A binder for this site on a type 11 methyltransferase from Nostoc must cover exposed aromatic and aliphatic side chains while accommodating the charged groups among them. All structures here are computed, and every statement about binding is a prediction drawn from a modelled interface, not a measurement.

The target sequence is MVGHKHNKLMYDKYGERYHLKRNNEEDNLWNEYLDIPSMTKLIKNNVNQRNVLDLGCGSGKFAAKVKSWGGNVIGLDQSSTMIEIARKEHPGIEFYVGIAEELPFGDKSFELIYSCLMVHYVKELSPLFAEVARVMQSFGKFIFSFHHPFDEVTNKLWNGSTYNVTMRPYFHNDEYRWNMFDDMELVSYHHTFDTIFTSLNENGFVVERLIEPTPNYSTRDKYPRFYERTSNYPSFCAISAIYLPGEELAKLSPSAN

The starting design, an 88-residue minibinder, is MKFEEAKKEIIKLMEELLKSGNSQIDIYNTLRKASEGFSGLTEEEAIELDNIQSKYMIEVYLAKLVVWAEKNGLDPKEFLKKVKKKLN

Modelled complex:
């Protein structure tokens, strides 16, 4: 159950406007100052001459970065509107319409798979991670960013000088709704860190690094309210995980065979 | 507490977690708590903490692989050596 039908319809309906907002810094602060820097840190030095999947690629903006770093990248997204934009904007990259739980790729096709801010749309993590595992080579990296589990259960209200923060129950894996802009309401799913780590480990993934991005200090003067919120309260999380299935690794020993 | 002194205490905690058979989330939570008192880290100090996290996150999983290898009749030292070589 990946890619809620509602969210597909929203991205198809608002896809052009969403794409345009991603091209304007003031409309794109969280991506520009939180997600892109942390994902770049995790991905950039790992993609040269490698086969790479952008899972949930949207309009292909990050896939273009990966290509510029020397990666052999392809993209997949469930929104046909987003893929149409991606093909128009980045004609040198292959893009596919599809869902993450049933990838149209052969086993062990990719050395690196990354997913920017898509995993929180997924209700059942284990089917997603199982499908990522299927198409990934052993020792490959799965690098993904998502809504921070603490952010998913908090409400942050500006009081004129700082944020008042209230928290909903954290230990319930619940559905939640939020607006990207205007009437673009999206459905997402809260997962605890324990659920995320357990689901990864059960599917042969070992977490090597976790980043909770904060904005660099230079944003304080230009975007003071954004800085106040994001330097003090988490927004996103990024994980780098290595695919190390024990059963596959056992085949490396001659004495076992 | 100076960074180098706090780093040594963090490494000591991580080594004890490895001996106790803890999970990756235990490593993450312990590191997060141990670093709450840090402010104004240099870029080099932040990289060192990242490297400590990566090291112990991997090591706790490798410890589980060693147990698995022993139960399946593999030489755990040789198996682990091959795995670590591929991680580089």

The binder's helix 2 faces the target's helical F193 and F197, helix 3 crosses the strand bearing V206 to L210, and helix 4 meets F139, L249 and L252. Each mutant is compared with the template, the best binder so far.

With I58L/F79Y/K82L/K86R, predicted binding is weaker. In the template, I58 rests on the target's E208, F79 on L249, and K86 on F139 and L252, while K82 hydrogen-bonds to the L252 backbone. Leucine cannot make that side-chain bond, but the mutant has no reliable pose, and no single replacement can be blamed.

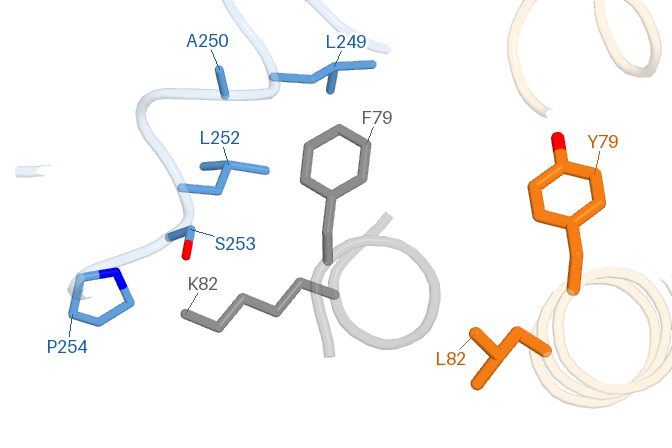
F79Y and K82L overlaid on the template pose near target L249 and L252, with old side chains gray, new ones orange and target residues blue. The close-ups each come from a single predicted structure, whose polar contacts are dashed; a bond that most other predictions lack is treated as absent in the text.

W68F/K86Y/L87N is less likely to bind, by the model. W68 originally lies against the target's G246 and A250, and L87 against F139, I242 and L244. A smaller ring and a polar amide may cover these nonpolar surfaces poorly, though the effect of K86Y cannot be separated.

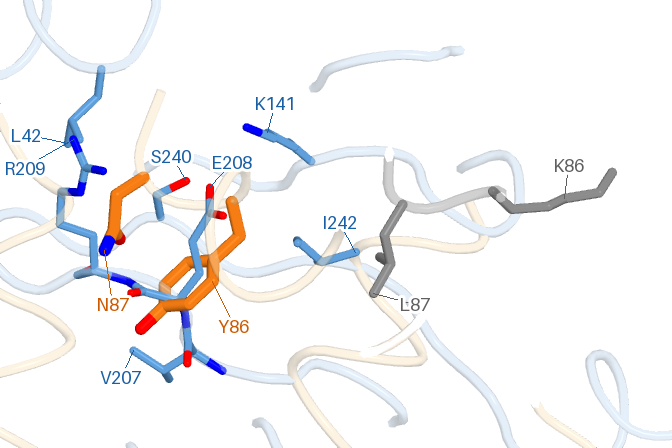
L87N and K86Y overlaid on the template pose near target V207, E208 and I242.

D50L is predicted to impair binding. The aspartate forms a salt bridge with the target's K41, which leucine cannot replace, so this template probably benefits from a polar or charged group here.

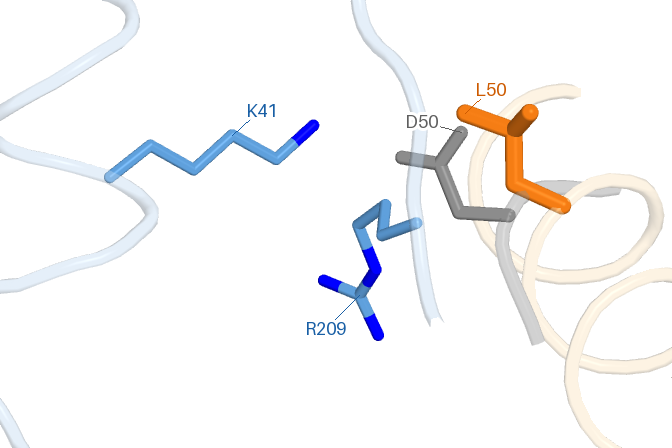
D50L overlaid on the template pose beside target K41 and R209.

The modelled interface deteriorates with Y28W/D50E/Y61R/L74I. Both tyrosines combine packing with hydrogen bonding: Y28 covers the target's F197 and L210 and bonds to E212, while Y61 covers V206 and L244 and bonds to the latter's backbone. Disturbing them is a plausible cause, but the new contacts are uncertain.

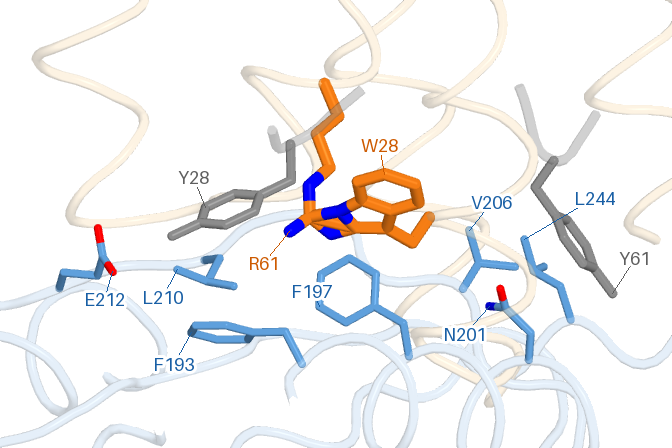
Y28W and Y61R overlaid on the template pose near target F197, V206, E212 and L244.

I25Y/L31Y/F38W/N51D is predicted to improve binding and becomes the template. Y25 keeps isoleucine's contacts with the target's F193 and F197 and extends to D194. D51 forms a salt bridge with the target's R209, which asparagine only grazed. Either gain could matter, whereas positions 31 and 38 make no lasting target contact before or after. Elsewhere, the binder's K82 reaches S253, D50 loses its bridge to K41, and Q53 loses its bond to the L210 backbone.

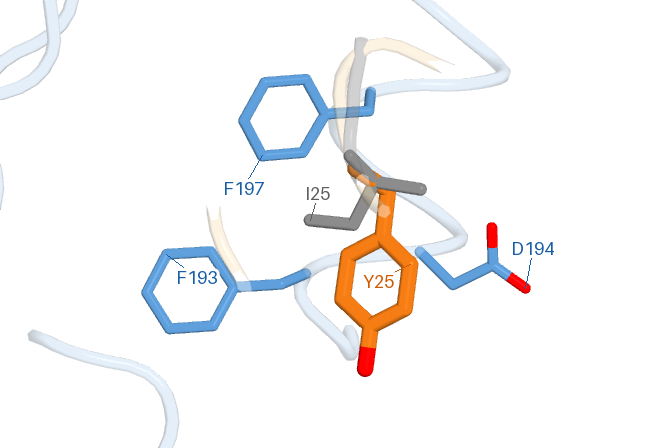
I25Y beside target F193, D194 and F197.

Predicted binding is much weaker for Y28R/Y61W/V83A. Y28 now lies against the target's F193 as well as F197 and L210, so arginine would put a charge on a largely nonpolar patch. Tryptophan may also fit the target's V206 and L244 less well than Y61 does.

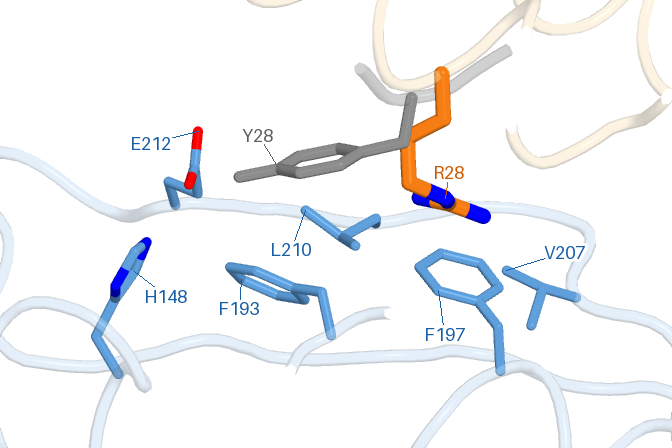
Y28R overlaid on the template pose among target F193, F197, L210 and E212.

R32A/F79H/V83I is far less likely to bind, by the model. Alanine lacks the reach that lets R32 pack on the target's F150, and histidine offers L249 a more polar ring than F79 does. Both losses are plausible, but neither is isolated.

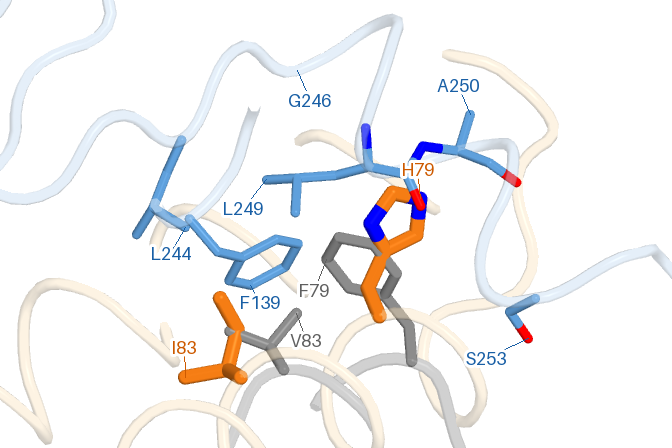
F79H and V83I overlaid on the template pose near target F139 and L249.

Y25W/S54T/L65I/L74M is predicted to impair binding severely, and no dependable pose emerges. Tryptophan may be too large for tyrosine's place against the target's F193, D194 and F197. The replacements at 54 and 65 also introduce β-branching, which helices tend to disfavor, beside the target's E208 and L249.

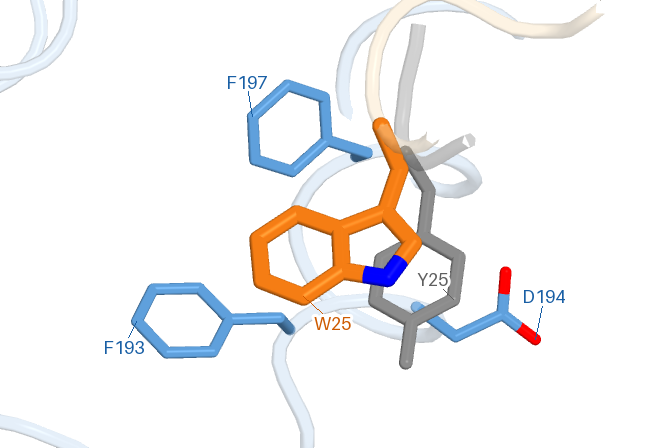
Y25W beside target F193, D194 and F197.

The modelled interface deteriorates sharply with S54R/V83A/L87E. S54 hydrogen-bonds to the backbone of the target's E208, a close approach that may leave no room for arginine. Glutamate at 87 brings a charge to where leucine meets the target's I242 and L244.

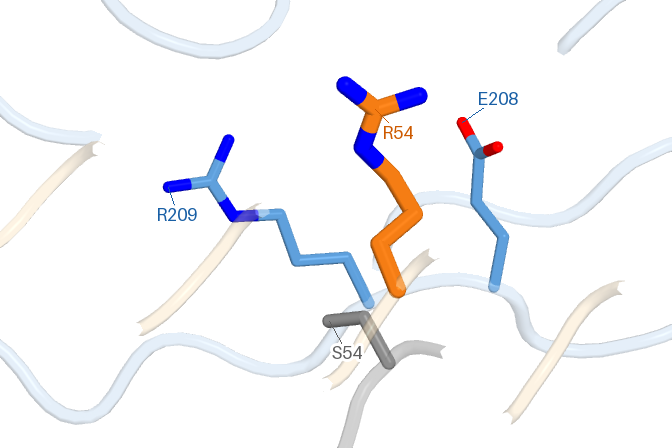
S54R beside target E208 and R209.

M57F makes predicted binding much stronger, and this mutant is the new template. Methionine packs on the target's F197 and V207; phenylalanine keeps both and adds R209 and L210. The broad, rigid ring probably fills the space between the target's helix and strand more completely. The binder's S54 gains a hydrogen bond to R209 and L74 meets S253, while Y28 loses its bond to E212 and W68 leaves G246 and A250. Those lost contacts appear dispensable in this setting.

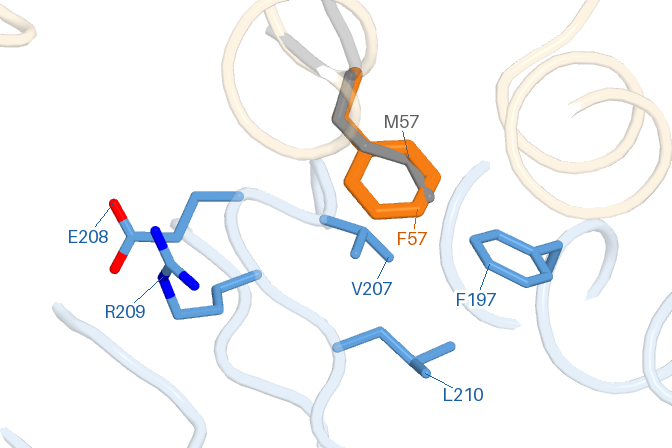
M57F among target F197, V207, R209 and L210.

Q24T is predicted to impair binding greatly. Glutamine packs on the target's F197, V206 and V207 while hydrogen-bonding to N201 and the V207 backbone. Threonine is also polar, but is probably too short to make these bonds together.

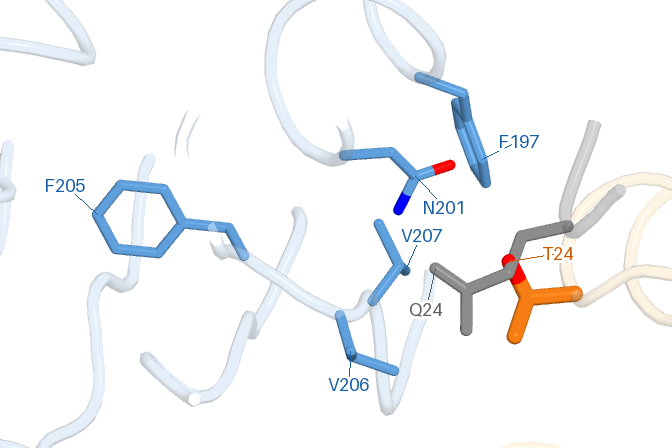
Q24T near target F197, N201 and V207.

With D50Q/S54A/L74I, the modelled interface improves, and all three replacements are carried forward. Q50 only brushes the target's R209, as aspartate did; the bridge to K41 is already gone. A54 gives up serine's hydrogen bond to R209, and position 74 shifts from the target's S253 to P254. These contacts do not readily explain the gain. L74I also appeared in an earlier mutant with weaker predicted binding, a reminder that a combination says little about each member.

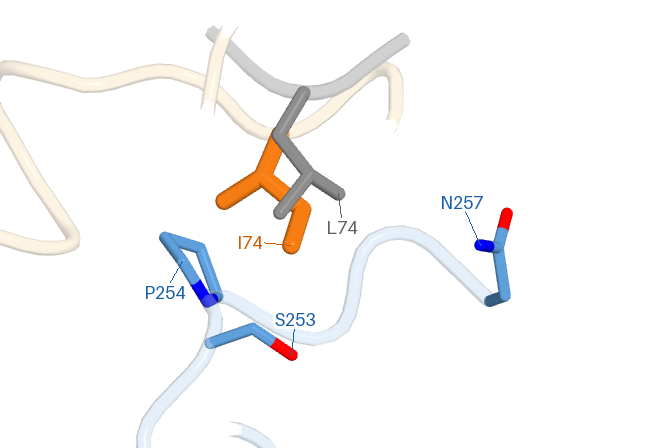
L74I beside target S253, P254 and N257.

Q53F/A54K/I58T is much less likely to bind, by the model. Lysine, like arginine before it, puts a long cation near the target's R209, where crowding or repulsion is possible. Threonine also reduces the nonpolar surface that I58 presents to the target's E208.

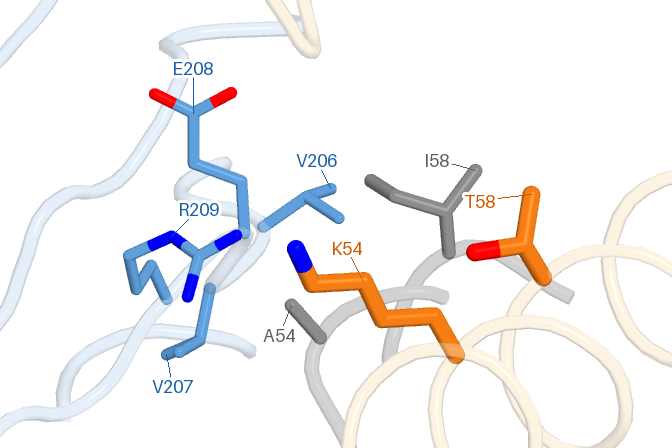
A54K and I58T overlaid on the template pose near target E208 and R209.

For Q53P/L65F/E78Q/F79N, predicted binding is far weaker. Q53, L65 and E78 have only marginal target contacts, but proline may disrupt helix 3, and asparagine removes the ring that F79 lays against the target's L252 and S253. The cause could lie in the fold, the interface or both.

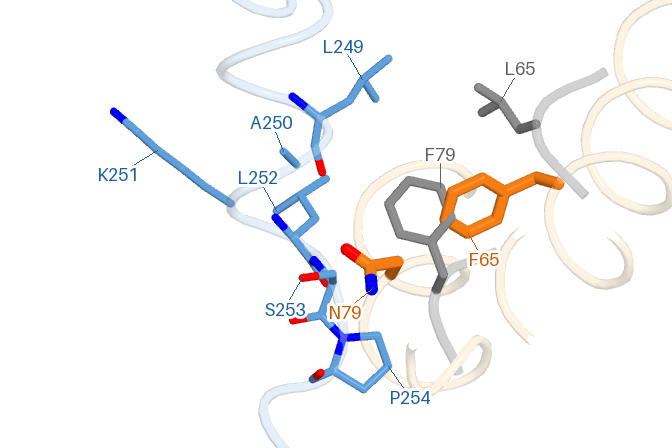
F79N and L65F overlaid on the template pose near target L249, L252 and S253.

The best design carries I25Y/L31Y/F38W/D50Q/N51D/S54A/M57F/L74I. Its modelled interface is confident, and its predicted binding is much stronger than that of the starting design.

Its sequence is MKFEEAKKEIIKLMEELLKSGNSQYDIYNTYRKASEGWSGLTEEEAIELQDIQAKYFIEVYLAKLVVWAEKNGIDPKEFLKKVKKKLN

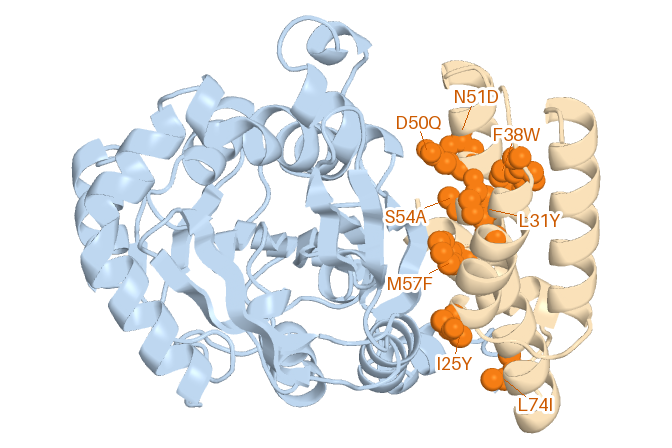
The final complex, with the target pale blue, the binder pale orange and side chains that differ from the start as orange spheres.

The predictions favor a binder with aromatic side chains around the target's F193, F197, V207 and L210, supplied by Y25, Y28 and F57, together with a glutamine at 24 that reaches N201 and the V207 backbone. Single replacements support F57 and Q24 most directly.

Evidence from combinations is less certain. It favors an acid at binder position 51 opposite the target's R209, a small residue at 54, and nonpolar cover from Y61, F79 and L87 over the target's V206, I242, L244 and L252. The predictions argue against shortening Q24, placing long cations at 54, introducing charged or small polar groups at the nonpolar contacts, and putting proline in helix 3. A larger ring is not always favored, since every mutant with tryptophan at 25, 28 or 61 has weaker predicted binding.